# Minibinder design against an AraC-like DNA-binding protein

The target is an AraC-like DNA-binding protein from Massilia.

Target sequence: MACQQRSPAPHRDREKSAILHAIASRFADSELELGAVAHGAGVNRNKVNDVLKAELGCTFTGYLNRLRLTEAARLLAERDSASITDIAYTVGYNHVSYFNKLFKLDYGCTPRAFRAQAHRTPICPSPTSGEKTP

Starting binder sequence: MSHKEELKEMKKMQKEMQKLIKKHPKKLEEVFGEDIDEEEVKEYMSDDFLDSLFKEYKKLVENGEGGDADKLFDIHYDNFMKMSEKFMESLQ

In silico complex, binder last:
């Protein structure tokens, strides 16, 4: 079990945490750039991508898209009346066409189809397993 | 094959498409909702679209993310040309 609190390299752990936090807290900012993340974490640009590759297996843009598309899916399920374009902007995309293609690549369907499916059957209900209504 | 050549092709096609859409607004509505929606058409036909695309492409290259820059450009190029060709075919 996870009773241990270990930071074998505190400086490296702080760099990782700073990079991940900056991206996770600002992903919806369409102007967020690799340079700003690097500056805030006190590292160079190459270090940001190196850390993300080592920790998550993706580039800065790859991680950014993962966060944005996950939030977009949540908003599609929650906001019946928000346009696809408004959701794309809200999660930080500048171009709805790019958002649509990335979403389809990741989710296997268009944002419009995803919304239609989500409103028919909840996709991610609470995992109070065993409490499905009979 | 170069993105500069593709950008020139897109600019030429954009101008032709802007004229054809103005001339045939009902035909454009017939192709919406299949592979291309209205918001994407508005984006592609905006006078600023190509400059915005190239600005974003350059930003990714400057960040050392050339692979992501190429993916961005290729997605837009393919969508733009596919939409444009489909609309032009519908006029025949």
């Amino acid at each position: 079990m996870a009773c241990q609190q270990r930071s074998p390299a505190p400086h490296r752990d702080r760099e990782k945490s700073a990079i991940l936090h900056a991206i996770a807290s600002r992903f919806a900012d369409s102007e967020l750039e690799l340079g700003a993340v690097a500056h805030g974490a006190g590292v160079n640009r190459n270090k940001v991508n190196d850390v993300l590759k080592a920790e998550l297996g993706c580039t800065f843009t790859g991680y950014l898209n993962r966060l944005r598309l996950t939030e977009a899916a949540r908003l599609l399920a929650e906001r019946d009346s928000a346009s696809i374009t408004d959701i794309a902007y809200t999660v930080g995309y500048n171009h709805v066409s790019y958002f649509n293609k990335l979403f389809k690549l990741d989710y296997g369907c268009t944002p419009r189809a995803f919304r239609a499916q989500a409103h028919r059957t909840p996709i991610c209900p609470s995992p109070t397993s065993g409490e499905k209504t009979p | 094959m170069s993105h500069k050549e593709e950008l020139k092709e897109m600019k030429k096609m954009q101008k032709e498409m802007q004229k054809l859409i103005k001339k045939h607004p009902k035909k454009l509505e017939e192709v919406f909702g299949e592979d291309i929606d209205e918001e994407e058409v508005k984006e592609y036909m905006s006078d600023d679209f190509l400059d915005s695309l190239f600005k974003e492409y350059k930003k990714l290259v400057e960040n050392g993310e050339g692979g992501d820059a190429d993916k961005l450009f290729d997605i837009h190029y393919d969508n733009f040309m596919k939409m444009s060709e489909k609309f032009m075919e519908s006029l025949q």

All structures and binding effects here are computed rather than measured, and they may be mistaken.

## Design 1: L53T/E56L/H76Y

The predicted binding change for L53T/E56L/H76Y is a large decrease from the starting binder. Binder L53 and E56, in helix 4, have no stable target contact beforehand, while H76 in helix 5 rests against target Y98. The edited binder cannot be placed reliably on the target, and the loss cannot be assigned to any one edit. The starting binder remains the parent, the best design so far on which the next edits are made.

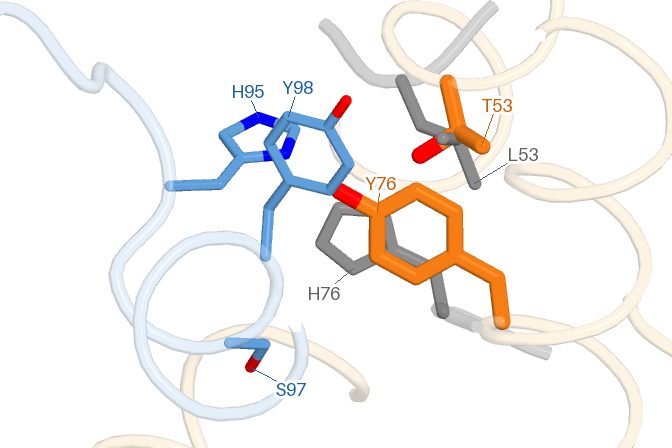
H76Y and L53T near target H95, S97 and Y98, with old side chains in gray, new ones in orange and target residues in blue. Each close-up shows one of several predicted models, with close polar atoms joined by dashes; the text goes by what most predictions agree on, which may be fewer bonds.

## Design 2: K59N/L72Q

The predicted effect of K59N/L72Q is improved target engagement. In helix 4, binder K59 forms a salt bridge with target E33, which the shorter, neutral N59 only grazes. In helix 5, Q72 lies against target Y98 as leucine did. Elsewhere, binder E56 gains a hydrogen bond to target H95, and binder N79 loses its packing against target K101. Glutamine may suit a partly exposed site beside a tyrosine, but neither edit is tested alone. Both are carried forward.

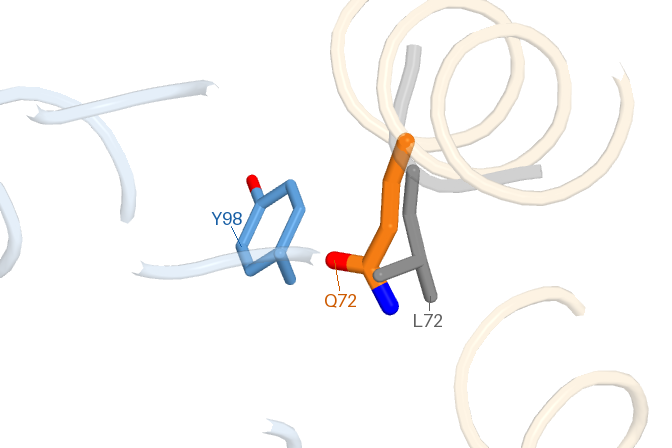
L72Q beside target Y98.

## Design 3: D35I/D68I

D35I/D68I is likely a major setback for predicted binding. Binder D35 in helix 2 has a glancing contact with target R112, which I35 does not keep. In helix 5, I68 still sits against target T61 but cannot make the aspartate's hydrogen bond to target T59. Target H95 also loses its hydrogen bond with binder S52 and gains one with binder E43. Putting hydrophobic side chains beside polar partners plausibly accounts for the drop, and the parent stays.

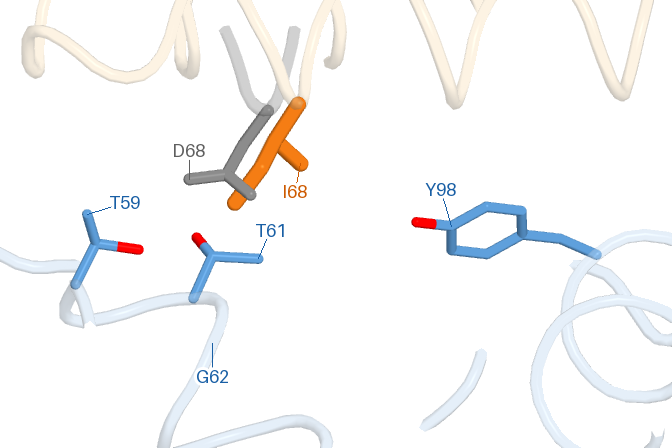
D68I with target T59, T61, G62 and Y98.

## Design 4: H76M

If we introduce H76M, we can expect tighter binding. In helix 5, methionine contacts target H95 and Y98, just as the parent's histidine does. Binder E56 gains a hydrogen bond to target N94 and binder N63 gains one to the backbone of target G35, while binder Y44 loses its bond to target S97. A flexible, nonpolar side chain may fit these aromatic rings better and let neighbouring helix 4 settle. H76M joins the parent.

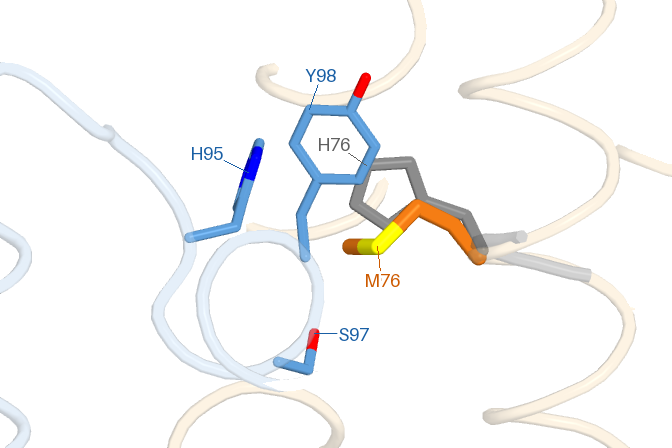
H76M with target H95, S97 and Y98.

## Design 5: S52H

Variant S52H is modelled as a weaker binder than the parent. The serine in helix 4 hydrogen-bonds to target H95, whereas histidine finds no lasting contact. Binder E43 picks up a bond to target H95, but the bonds from binder E56 to target N94 and from binder N63 to the target G35 backbone disappear. The site seems to suit a small hydroxyl better than a ring, and S52 is kept.

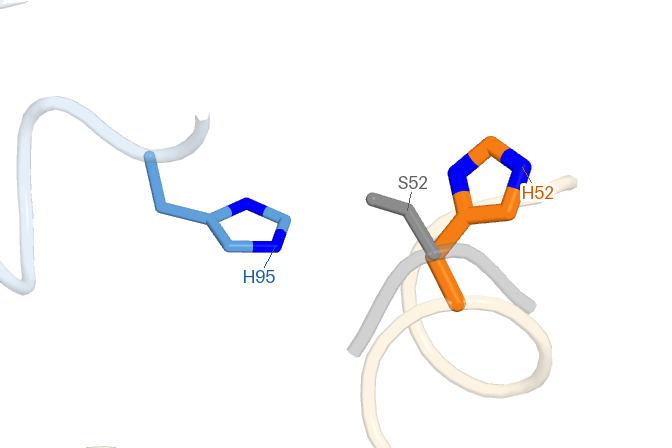
S52H beside target H95.

## Design 6: E43Y

With E43Y, predicted binding deteriorates sharply relative to the parent. Binder E43 in helix 3 nestles against target H95 and V96, and hydrogen-bonds to the backbone of target V96 and S97 and to the S97 side chain. The tyrosine variant has no dependable binding position. A carboxylate can accept bonds from backbone amides exposed at the start of a helix, an arrangement that a bulky, neutral phenol probably cannot reproduce. The edit is dropped.

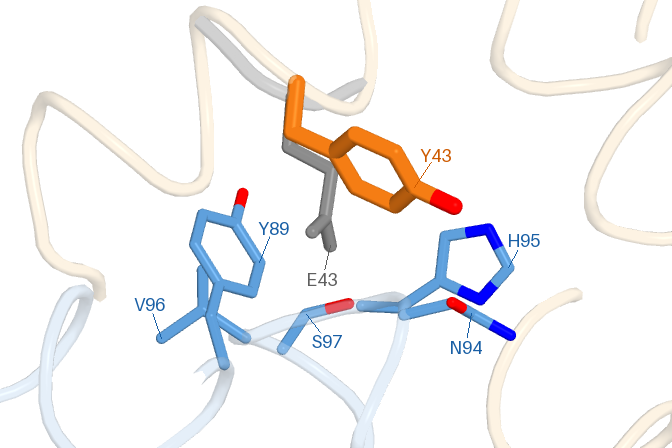
E43Y laid onto the parent's pose, with target Y89, N94, H95, V96 and S97.

## Design 7: E40W/F49Y

For E40W/F49Y, the computed change in binding is a steep decrease. In the parent, E40 in helix 3 touches target S97 and hydrogen-bonds to target N100, while F49 in helix 4 leans on target H95. The variant's placement is too uncertain to read new contacts. Both edits add bulk, so crowding is a possible cause, as is removal of the carboxylate. Neither is kept.

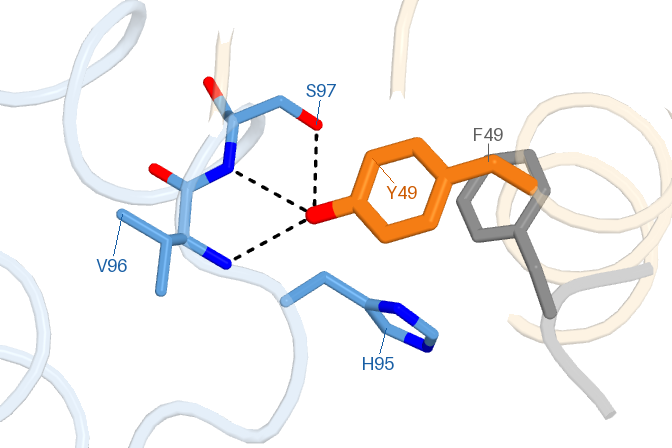
F49Y with target H95, V96 and S97.

## Design 8: E43L

E43L greatly reduces predicted target engagement. No reliable complex emerges for this design. Leucine could in principle cover target H95 and V96, but its side chain cannot make the glutamate's hydrogen bonds to target V96 and S97. Together with E43Y, this suggests that the position needs those polar bonds and that ring bulk is not the only problem. The parent keeps E43.

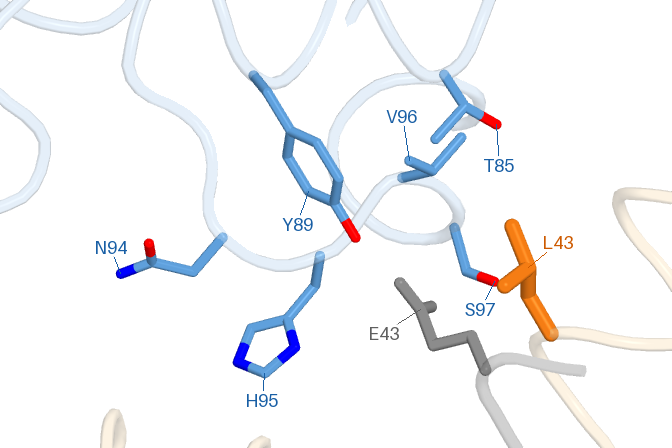
E43L with target T85, Y89, N94, H95, V96 and S97.

## Design 9: E40M/N59I

E40M/N59I is predicted to be a large setback. Binder M40 lies against target S97 and N100 but gives up the hydrogen bond to N100, and binder I59 loses the faint contact with target E33. Binder D35 moves against target R112, while binder N63 loses its bond to the target G35 backbone. Nonpolar contact at binder position 40 may be a poor substitute for a hydrogen bond, though N59I could share the blame. Both edits are discarded.

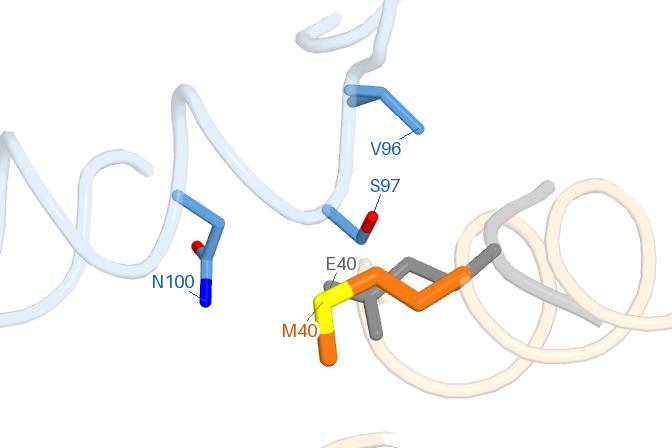
E40M with target V96, S97 and N100.

## Design 10: E43A/Y44W/N79D

If we introduce E43A/Y44W/N79D, the prediction is much looser binding. In the parent, Y44 in helix 3 rests on target S97, and N79 in helix 5 skims target S97 and K101. The variant does not settle convincingly on the target. Alanine removes the hydrogen-bonding group of binder E43, which could be explanation enough given the earlier single edits. The effects of the other two edits cannot be separated out, and the parent stands.

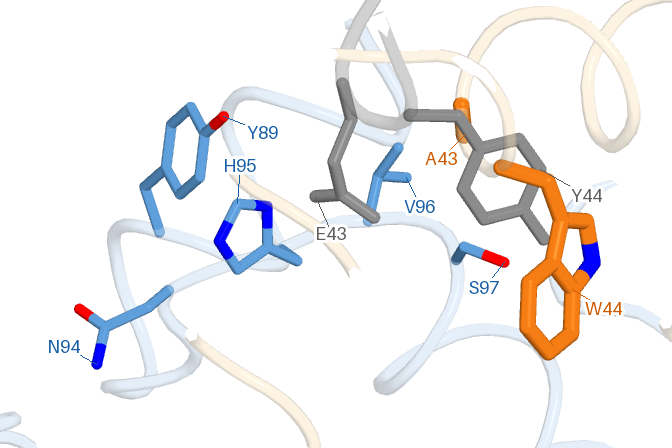
E43A and Y44W with target Y89, N94, H95, V96 and S97.

## Design 11: E43R/Y44L

Variant E43R/Y44L behaves in the prediction as a badly compromised binder. Binder R43 abandons target H95, V96 and S97 to contact and hydrogen-bond with target Y89. Binder L44 only brushes target H95 and S97.

The neighbours rearrange too. Binder E40 shifts onto target H95 and trades its bond to target N100 for one to S97, and binder N79 moves against target S97. Binder S52 and E56 lose their bonds to target H95 and N94, respectively. A long, positive donor appears ill suited to a site that takes an acceptor. Neither edit is carried forward.

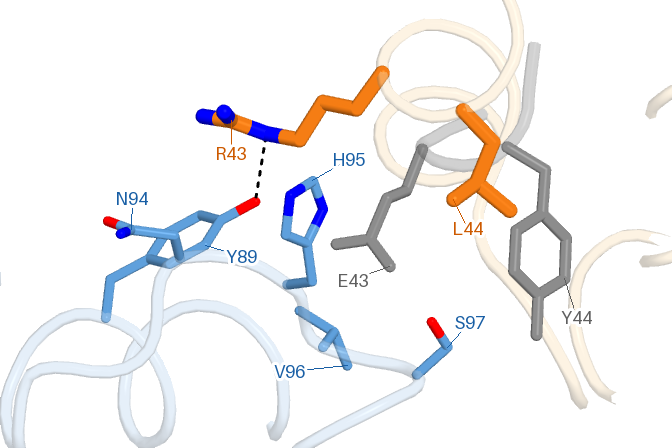
E43R and Y44L with target Y89, N94, H95, V96 and S97.

## Design 12: E65I/D68L

With E65I/D68L, computed binding falls far below the parent's. Binder E65, in the loop between helices 4 and 5, touches target F60 and hydrogen-bonds to the backbone and side chain of target T61. Binder D68 bonds to target T59 and lies against T61. The variant yields no trustworthy complex, and neither new side chain can form such bonds. As in design 3, the target's threonines seem to prefer polar partners. The parent is unchanged.

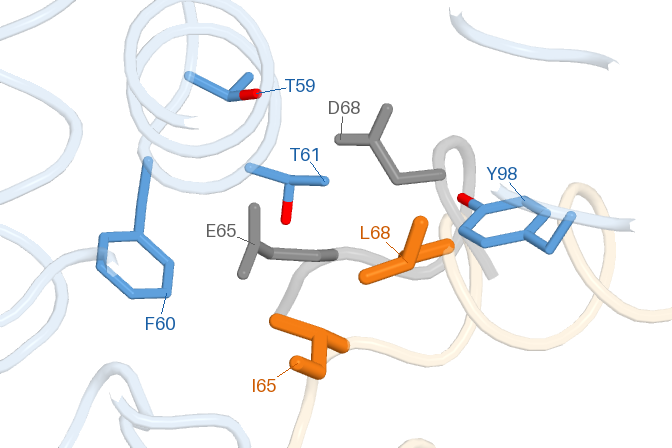
E65I and D68L with target T59, F60, T61 and Y98.

## Design 13: E40R

The expected binding change for E40R is a large decrease. The parent's glutamate contacts target S97 and bonds to N100, but with arginine the binder's position becomes uncertain. This single edit shows that binder position 40 matters by itself in the predictions. Greater length or reversed charge could be responsible, particularly with target K101 next to N100. Binder E40 is retained.

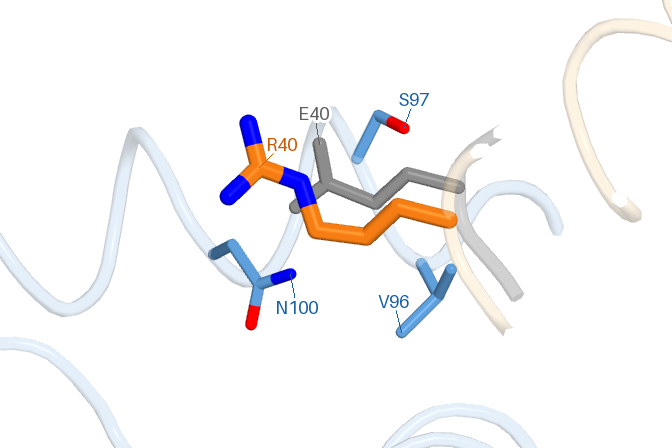
E40R with target V96, S97 and N100.

## Design 14: F49I/L60K

The modelled effect of F49I/L60K is better target engagement than the parent's. Both edits lie in helix 4. Binder I49 preserves the contact with target H95, so an aromatic ring seems unnecessary there. Binder K60 sits against target T61, which leucine hardly reached, and binder M76 gains contact with target S97. Lysine's reach and polar tip may suit the threonine, or the smaller isoleucine may allow a closer fit. The pair enters the parent together.

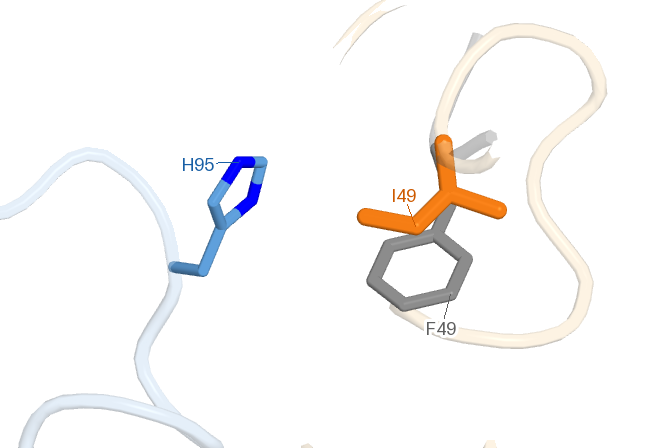
F49I beside target H95.

## Design 15: E43F/S52L/E65Q

E43F/S52L/E65Q is expected to be a severe setback. The variant has no credible placement on the target. Binder F43 cannot hydrogen-bond to target V96 and S97, and L52 lacks the hydroxyl that bonds to target H95. Binder Q65 stays polar but removes the charge from a residue that contacts target L34 and F60 and bonds to T61. The result fits the earlier losses at binder positions 43 and 52, but says little about E65Q alone. All three are dropped.

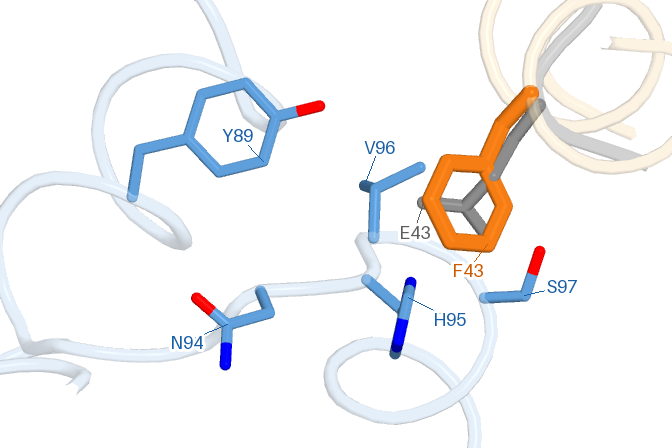
E43F laid onto the parent's pose, with target Y89, N94, H95, V96 and S97.

## Design 16: G33A/L53V/N79D

If we introduce G33A/L53V/N79D, we see tighter predicted binding. Binder A33 in helix 2 has no stable target contact, like the glycine before it, and V53 stays at the fringe of target H95. Binder N79 only grazes target S97, whereas D79 lies against target K101 and forms a salt bridge with it. Binder M76 loses its contact with target H95.

The new charge pair is the most visible explanation, although alanine may also steady its helix. N79D also appears in design 10, where losing binder E43 may have masked any benefit. All three edits are carried forward.

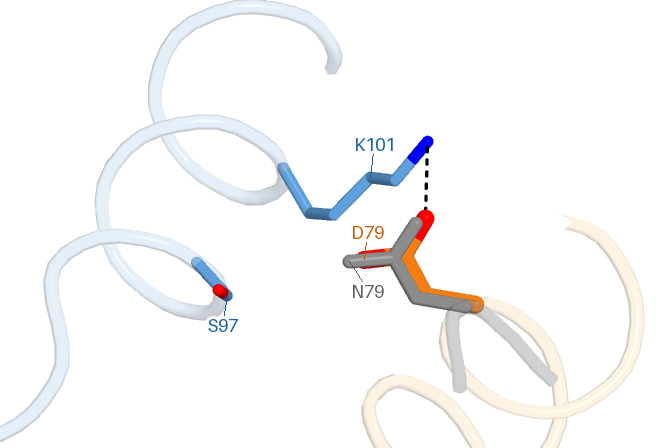
N79D with target S97 and K101.

## Design 17: E43L/E65T/I75D

With E43L/E65T/I75D, predicted binding deteriorates greatly relative to the parent. The complex is too uncertain to assign new contacts. E43L already causes a large loss alone. In addition, E65T shortens a side chain that reaches target L34 and T61, and I75D puts a charge where isoleucine rests against target Y98 and K101. Their separate costs are unknown, and none of the edits is kept.

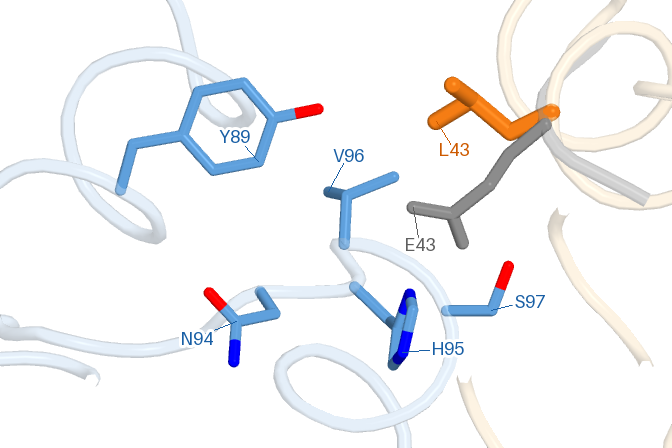
E43L laid onto the parent's pose, with target Y89, N94, H95, V96 and S97.

## Final design

Design 16 is the best overall, with predicted binding far better than the starting binder's. It carries G33A/F49I/L53V/K59N/L60K/L72Q/H76M/N79D, and its interface is modelled with confidence.

Final binder sequence: MSHKEELKEMKKMQKEMQKLIKKHPKKLEEVFAEDIDEEEVKEYMSDDILDSVFKEYKNKVENGEGGDADKQFDIMYDDFMKMSEKFMESLQ

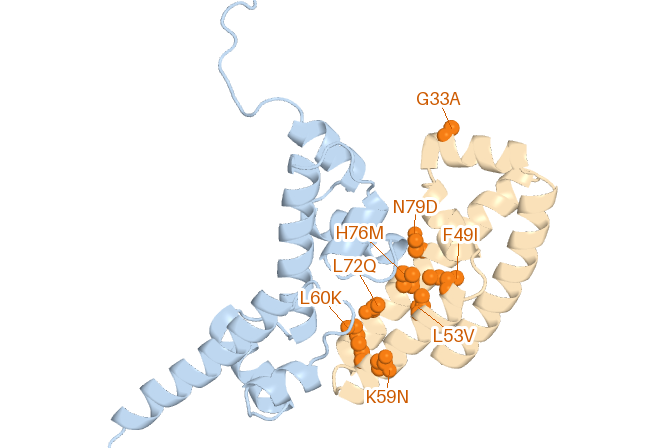
The whole final complex, with the target in pale blue, the binder in pale orange and side chains that differ from the start as orange spheres.

## What this target wants from a binder

The predictions most clearly favor glutamates at binder positions 43 and 40. E43 hydrogen-bonds to target V96 and S97, and E40 to target N100. Every design that replaces either fares far worse, including those with single edits.

Around target H95, S97 and Y98, the favored binder surface is mostly nonpolar or aromatic: Y44, I49, I75 and M76, with polar Q72 alongside. Of these, only methionine at 76 is supported by an isolated edit. A small hydroxyl at binder position 52 serves target H95, and binder E56 bonds to target N94.

Across target E33 to G35 and T59 to T61, the predictions favor hydrogen-bonding side chains at binder K60, N63, E65 and D68. Acidic binder D79 and D37 pair with target K101 and R112, respectively. Support for these positions comes from combined edits or modelled contacts alone.

The predictions argue against hydrophobic or positive replacements at binder positions 40 and 43, bulk at 52, and hydrophobic side chains in place of the acids at 65 and 68.